Researcher: This site mixes exposed hydrophobic side chains with lysines and arginines, so a binder has to cover greasy surface while accommodating positive charge. The target is a recombinase domain-containing protein from unclassified Massilia.

Target sequence: MTKEITPKLAHFAAMNAIKIARADKFALSLQAQIEELKASELTPHQMAHELNERGYRTPRRHYWTYKSVQDVCARLDAITKTAVDTANAADATTSF

Starting minibinder, 81 residues: SESILELLSKLFYYMDEEDSEESFKKIEEIYEKLIIKLDKKNDKKSKKIEKLLDKVVEAYFADDDEAYKKYKEKVKKVAAQ

Predicted complex (target, then binder):
């Protein structure tokens, strides 16, 4: 592995990290819609259908599939869990 | 081990798929293997493939679908020689 290959791999990883951050931001922009559909107890397949019917598309302008819904839901769950864990840690500290 | 052509086919498969946690991880993993293999081979063909691949990567992250398709086909043509 030459010295030139290491900077190239680091640059690729940095660009990929930017895409991941955009996926998080996109998921947050749909949080209210996703929560509404979950409250209606729709399956991921039914949620994909409903998002498509409402005119929503994925960041790459594709139709929603059950897989893209599952990815967005898992992403929102992970973001929410981090926020709750942070709040619980802060509450434990201030409670005593 | 996987050939350069096999790695290119896998890379393009995941780059063509919808963005997901799986695709993000697979693209990075495959790109690393591919660049290492191209660098080790270090002949004229591999250098040409790597230069064209740089253009594919730039277009992919820029969401430039027209440039992406153009350079992807050029990479495939060189790799098939």
């Amino acid at each position: 592995m030459t010295k030139e290959i290491t900077p190239k791999l680091a640059h690729f990883a940095a660009m990929n990290a930017i895409k991941i951050a955009r996926a998080d931001k996109f998921a947050l922009s749909l949080q209210a819609q996703i929560e509404e559909l979950k409250a209606s107890e729709l399956t991921p397949h039914q949620m994909a259908h409903e998002l498509n019917e409402r005119g929503y598309r994925t960041p790459r302008r594709h139709y929603w599939t059950y897989k893209s819904v599952q990815d967005v839901c898992a992403r929102l769950d992970a973001i929410t869990k981090t926020a709750v864990d942070t709040a619980n840690a802060a509450d434990a500290t201030t409670s005593f | 081990s996987e050939s350069i052509l096999e790695l290119l086919s896998k890379l393009f498969y995941y780059m063509d798929e919808e963005d997901s946690e799986e695709s993000f991880k697979k693209i990075e993993e495959i790109y690393e293997k591919l660049i290492i293999k191209l660098d080790k081979k270090n002949d004229k063909k591999s250098k040409k493939i790597e230069k064209l691949l740089d253009k594919v990567v730039e277009a992919y992250f820029a969401d430039d679908d027209e440039a992406y398709k153009k350079y992807k086909e050029k990479v495939k043509k060189v790799a098939a020689q």

Modeller: Every structure and binding outcome here is predicted from a model of the interface, not measured.

Researcher: Binder Tyr60, in helix 3, rests against target Lys19. What does Y60R do?

Modeller: Predicted affinity falls sharply. The new arginine touches target Arg60 and brings its charge close to both that residue and target Lys19, so repulsion is the likely cause.

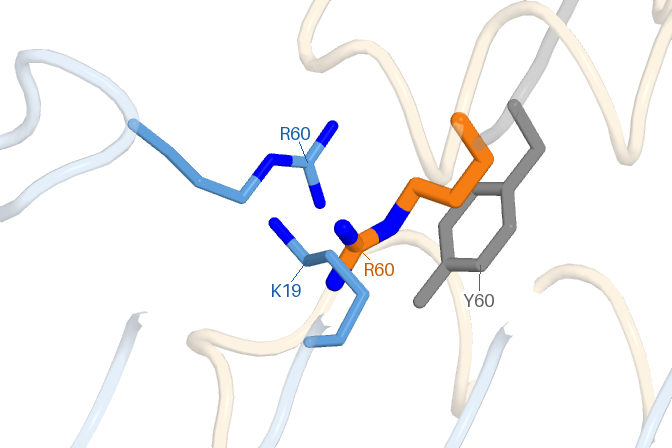
Y60R with target Lys19 and Arg60; the old side chain is gray, the new one orange and target residues blue. The close-ups each come from a single predicted structure, whose polar contacts are dashed; a bond that most other predictions lack is treated as absent in the text.

Researcher: Binder Ser20, in a loop, grazes target Asp71 and Arg75. What about S20T?

Modeller: The modelled interface holds steady. Threonine settles against target Asp71, apparently adding too little to matter, and serine stays.

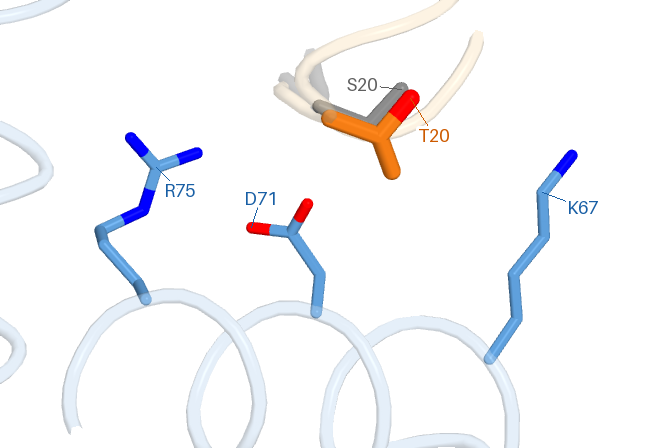
S20T with target Lys67, Asp71 and Arg75.

Researcher: Binder Ile36, in helix 2, contacts target Met1. How does I36R fare?

Modeller: Predicted affinity is about level, so the edit is dropped. Arginine only brushes target Glu4 and Leu9, suggesting a peripheral position.

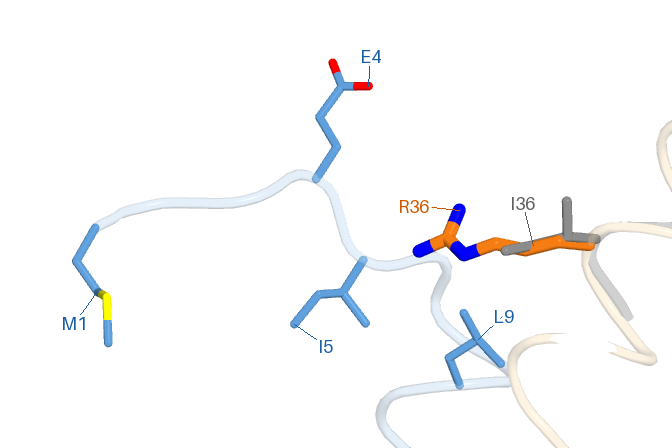
I36R with target Met1, Glu4, Ile5 and Leu9.

Researcher: And Y31F, where the helix 2 tyrosine lies against target Lys8, Leu9 and Phe12?

Modeller: The prediction hardly moves, and tyrosine stays. Phenylalanine keeps those contacts, so the hydroxyl seems dispensable.

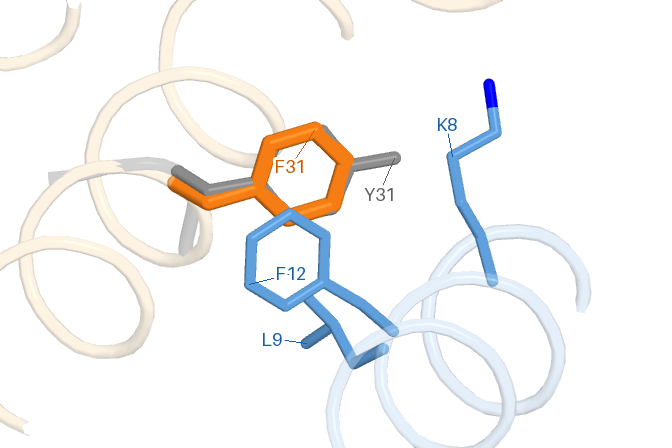
Y31F with target Lys8, Leu9 and Phe12.

Researcher: Binder Glu28, in helix 2, touches target Phe12 and Ala13 and hydrogen-bonds to Asn16. What follows from E28P?

Modeller: The modelled interface improves, and this variant becomes the current lead. Proline gives up the hydrogen bond and sits against target Phe12 and Asn16. It often strains helices, but its compact nonpolar ring may suit this aromatic neighbour better than a carboxylate does.

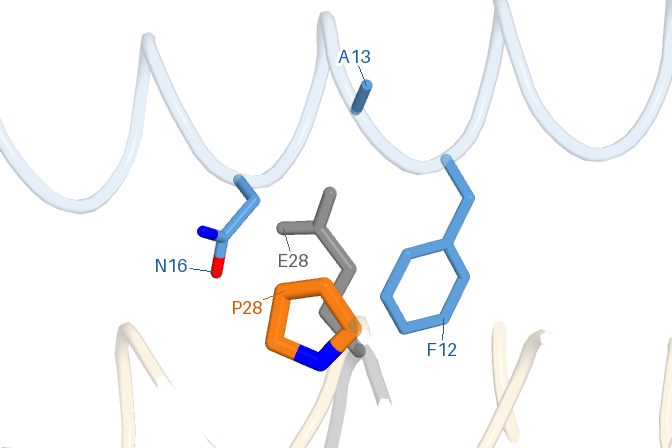
E28P with target Phe12, Ala13 and Asn16.

Researcher: Binder Glu21, in helix 2, forms a salt bridge with target Arg75 and a backbone hydrogen bond to Asp71. What about E21Y?

Modeller: Predicted affinity is essentially unchanged, so glutamate stays. Tyrosine keeps the backbone bond and leans on target Ala74 and Arg75, perhaps offsetting the lost salt bridge.

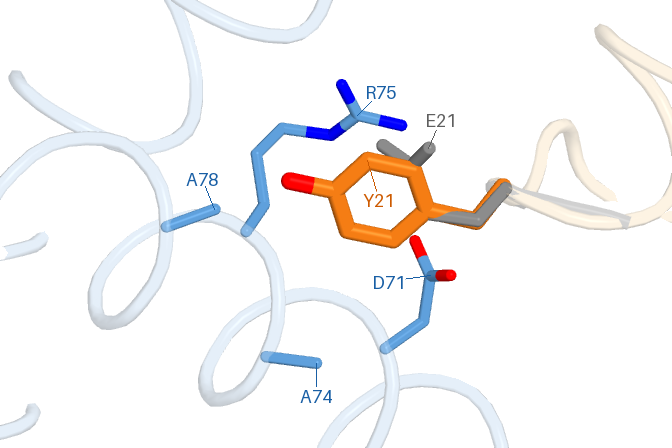
E21Y with target Asp71, Ala74, Arg75 and Ala78.

Researcher: Binder Asp54, in helix 3, pairs with the charge of target Lys8. What does D54Q do?

Modeller: Predicted affinity rises, and the edit joins E28P in the current lead. Glutamine has no lasting target contact, while target Lys8 still pairs with binder Glu50. Elsewhere, binder Glu18 and Asp19 gain hydrogen bonds to target Arg60 and Arg75 respectively, but other contacts disappear, leaving no clear explanation.

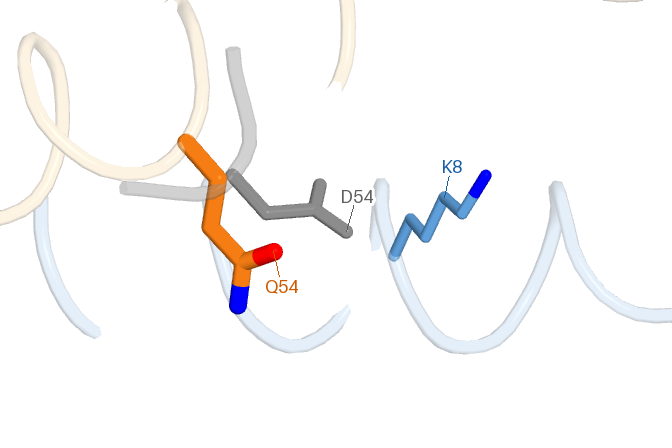
D54Q with target Lys8.

Researcher: Binder Asp63, in a loop, makes salt bridges with target Lys19 and Arg22. How does D63F compare?

Modeller: The modelled interface deteriorates badly. Phenylalanine touches both residues but cannot balance their charges, which probably accounts for the loss.

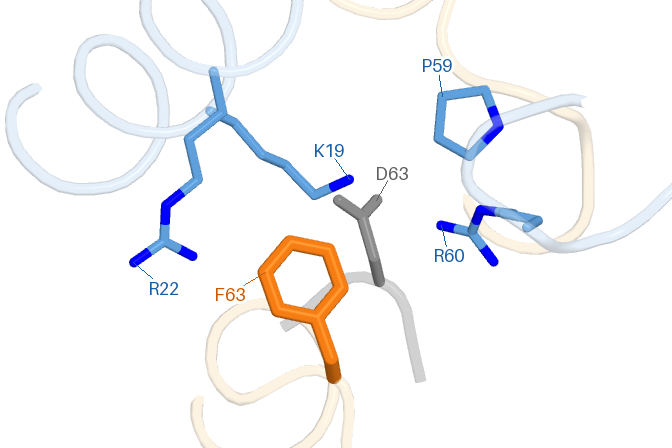
D63F with target Lys19, Arg22, Pro59 and Arg60.

Researcher: Binder Phe24, in helix 2, nestles among target Lys19, Ile20, Ala23 and Arg75, with a backbone hydrogen bond to Asn16. What about F24W?

Modeller: There is a large fall in predicted affinity. Tryptophan keeps these contacts except Lys19, and binder Glu18, Asp19 and Tyr60 lose hydrogen bonds. The bigger ring may force the surrounding interface to shift.

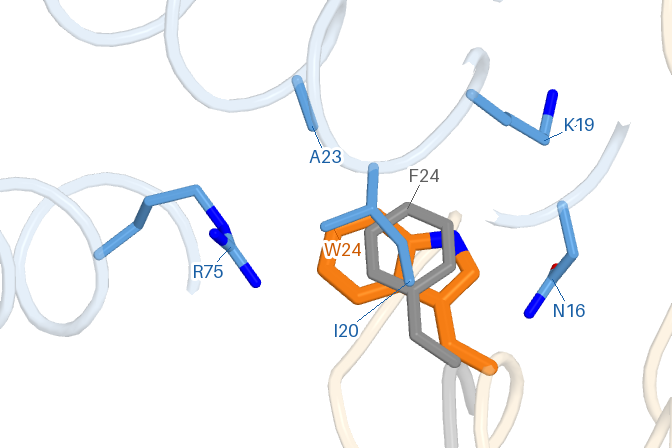
F24W with target Asn16, Lys19, Ile20, Ala23 and Arg75.

Researcher: In the current lead, binder Tyr60 both touches target Lys19 and makes a backbone hydrogen bond to it. What happens with Y60K?

Modeller: Predicted affinity falls steeply. The new lysine scarcely reaches target Lys19, and the hydrogen bond is gone. As with arginine, trading the ring for a positive charge seems ill suited to this basic patch.

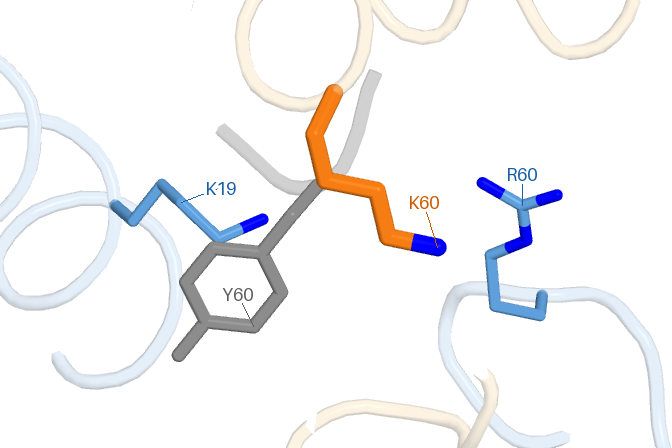
Y60K with target Lys19 and Arg60.

Researcher: Binder Ile36 now only skims target Ile5. And I36Y?

Modeller: The modelled interface is no better or worse, so isoleucine stays. Tyrosine makes fuller contact with target Ile5, but this position again appears to matter little.

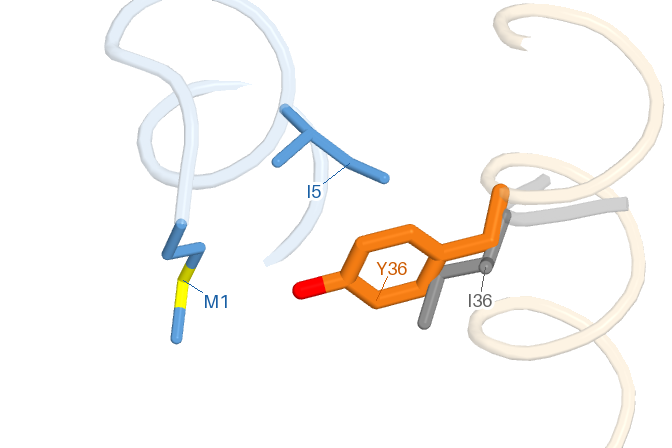
I36Y with target Met1 and Ile5.

Researcher: What does F24Q do, replacing the ring that meets target Lys19, Ile20, Ala23 and Arg75?

Modeller: The modelled interface deteriorates. Glutamine still touches target Ile20 and hydrogen-bonds to Arg75, but lets go of Lys19 and Ala23. The polar bond apparently cannot repay the lost packing.

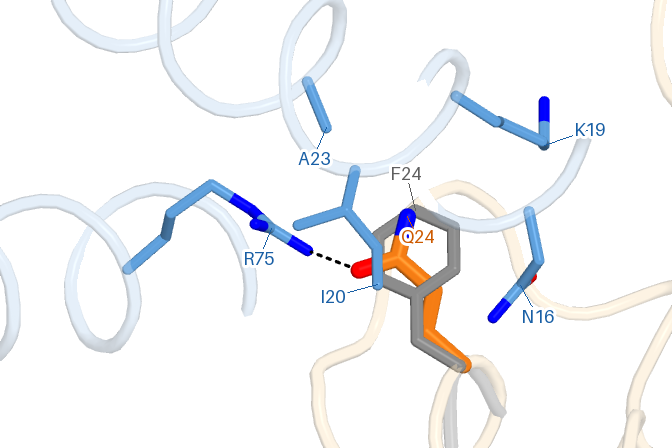
F24Q with target Asn16, Lys19, Ile20, Ala23 and Arg75.

Researcher: Binder Glu21 still pairs with target Arg75. How does E21T fare?

Modeller: Predicted affinity stays much the same, and the current lead stands. Threonine hydrogen-bonds to target Asp71 and Arg75, plausibly an even trade for the salt bridge.

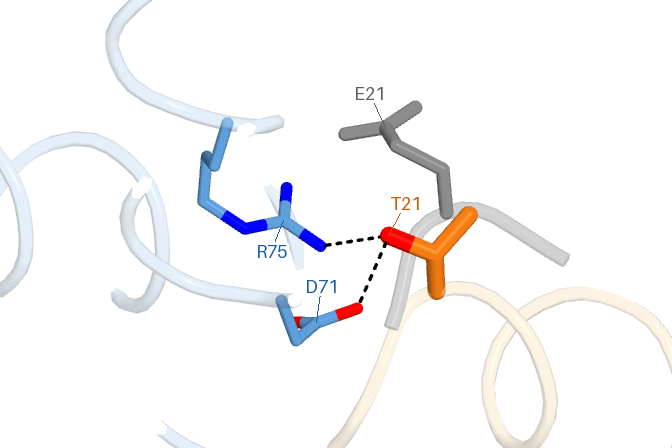
E21T with target Asp71 and Arg75.

Researcher: Binder Met15, in helix 1, makes a backbone hydrogen bond to target Arg60. What about M15Q?

Modeller: Predicted affinity falls. The bond survives, so direct contacts do not explain it. Binder Asp19 switches partners and binder Tyr60 loses a hydrogen bond, but both also happen with E21T at no evident cost.

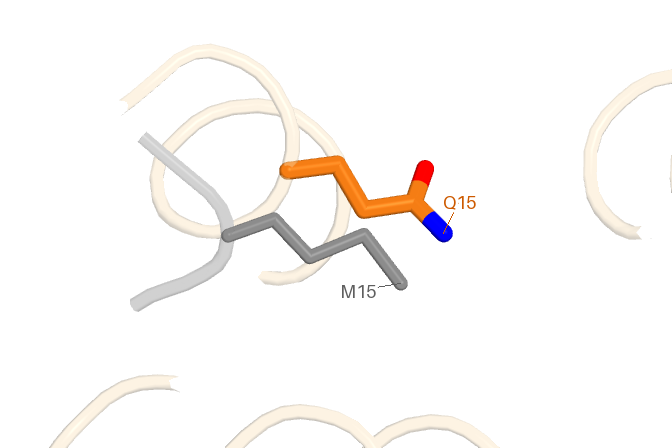
M15Q, with no target residue near enough to be drawn.

Researcher: Binder Phe61, in helix 3, covers target Phe12, Met15, Asn16 and Lys19, with a backbone hydrogen bond to Arg22. What follows from F61H?

Modeller: The modelled interface deteriorates. Histidine keeps all but the contact with target Asn16, which also loses its hydrogen bond with binder Phe24. A smaller, more polar ring probably covers this partly hydrophobic patch less well.

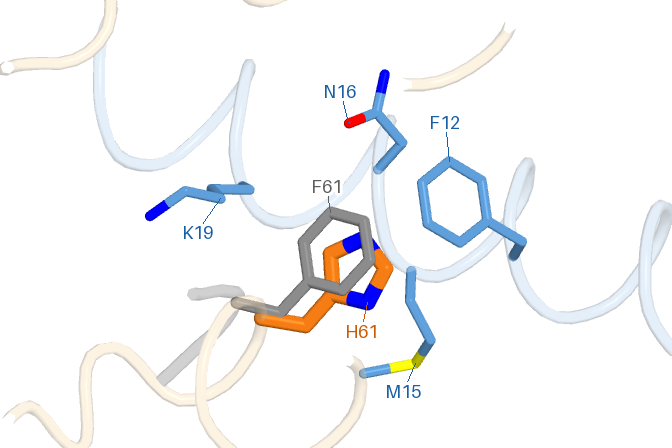
F61H with target Phe12, Met15, Asn16 and Lys19.

Researcher: And E32W, where the helix 2 glutamate lies against target Leu9?

Modeller: That edit lowers predicted affinity. Tryptophan reaches target Ile5 as well as Leu9, while binder Tyr31 loses its contact with that leucine. The added bulk may displace its neighbour.

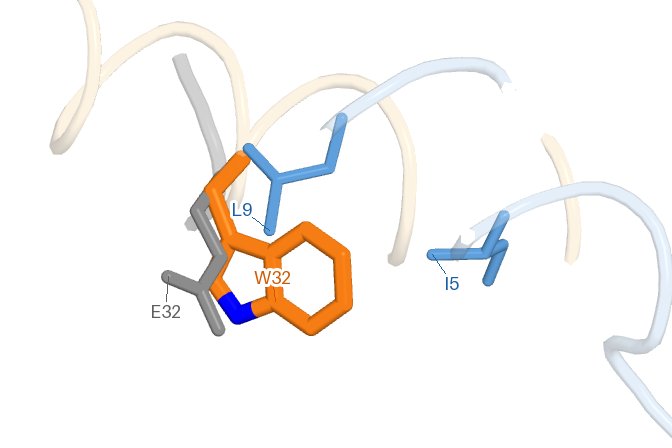
E32W with target Ile5 and Leu9.

Researcher: Returning to binder Phe24, against target Lys19, Ile20, Ala23 and Arg75, what does F24H do?

Modeller: Predicted affinity falls. Like glutamine, histidine touches target Ile20 and hydrogen-bonds to Arg75 but loses Lys19 and Ala23. Together with tryptophan, this suggests that both size and nonpolar character matter here.

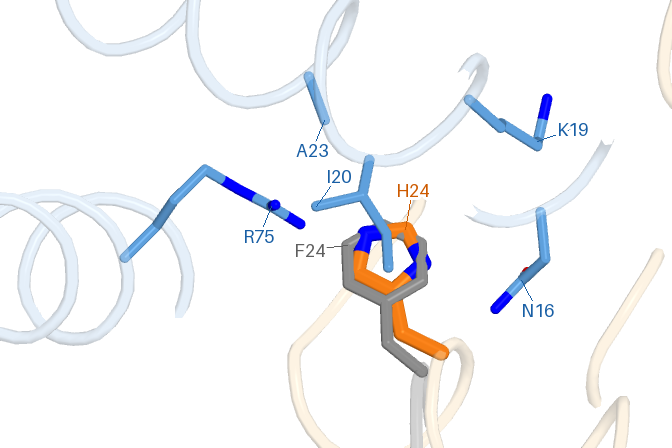
F24H with target Asn16, Lys19, Ile20, Ala23 and Arg75.

Researcher: Binder Asp65, in helix 4, touches target Arg60 and hydrogen-bonds to His62. How does D65N compare?

Modeller: The modelled interface deteriorates. Asparagine exchanges those contacts for a hydrogen bond to the backbone of target Arg60. Removing a negative charge beside that arginine may be the cost.

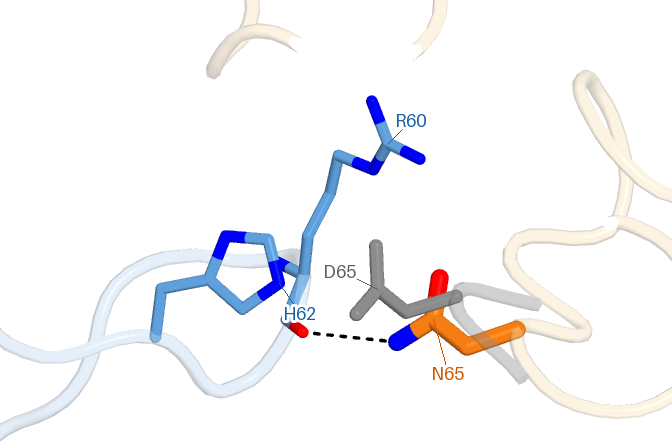
D65N with target Arg60 and His62.

Researcher: Binder Asp39, in helix 2, touches target Ile5 and forms a salt bridge with Lys8. What about D39L?

Modeller: Predicted affinity falls. Leucine keeps the contact with target Ile5, so the missing salt bridge is the likely reason.

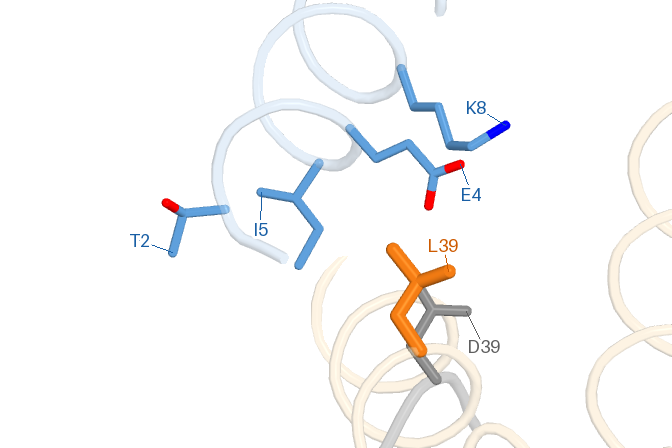
D39L with target Thr2, Glu4, Ile5 and Lys8.

Researcher: Which design is best overall?

Modeller: The variant carrying E28P and D54Q. Its modelled interface is far better than the starting one and is predicted with confidence.

Its sequence: SESILELLSKLFYYMDEEDSEESFKKIPEIYEKLIIKLDKKNDKKSKKIEKLLQKVVEAYFADDDEAYKKYKEKVKKVAAQ

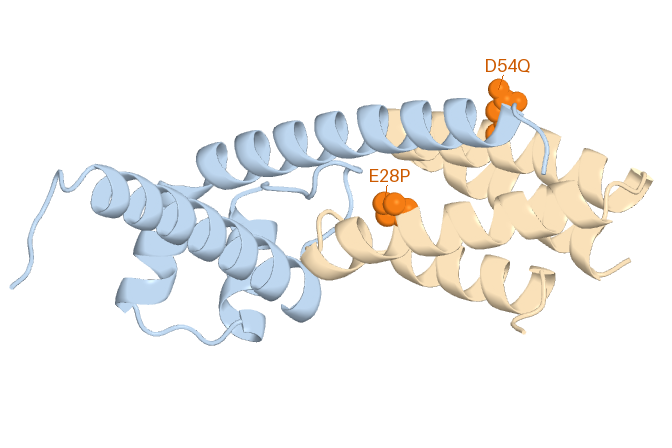
The final complex, with the target pale blue, the binder pale orange and the E28P and D54Q side chains as orange spheres.

Researcher: What does this target want from a binder?

Modeller: The predictions favor a nonpolar centre with acidic residues around it. Binder positions 24 and 61 prefer phenylalanine to the replacements tried, and binder Ile27, Pro28, Tyr31 and Val57 join Phe61 around target Phe12. Binder Tyr60 lies against target Lys19. Aspartate is favored at binder position 39 beside target Lys8, at 63 beside target Lys19 and Arg22, and at 65 beside target Arg60. Not every salt bridge helps, since neutral glutamine is preferred at binder position 54.

Binder positions 20, 21, 31 and 36 tolerate the edits tried without gaining from them. The predictions argue against positive charge at binder position 60, a larger or more polar side chain at 24, histidine at 61, tryptophan at 32, glutamine at 15, and removing the acids at 39, 63 or 65.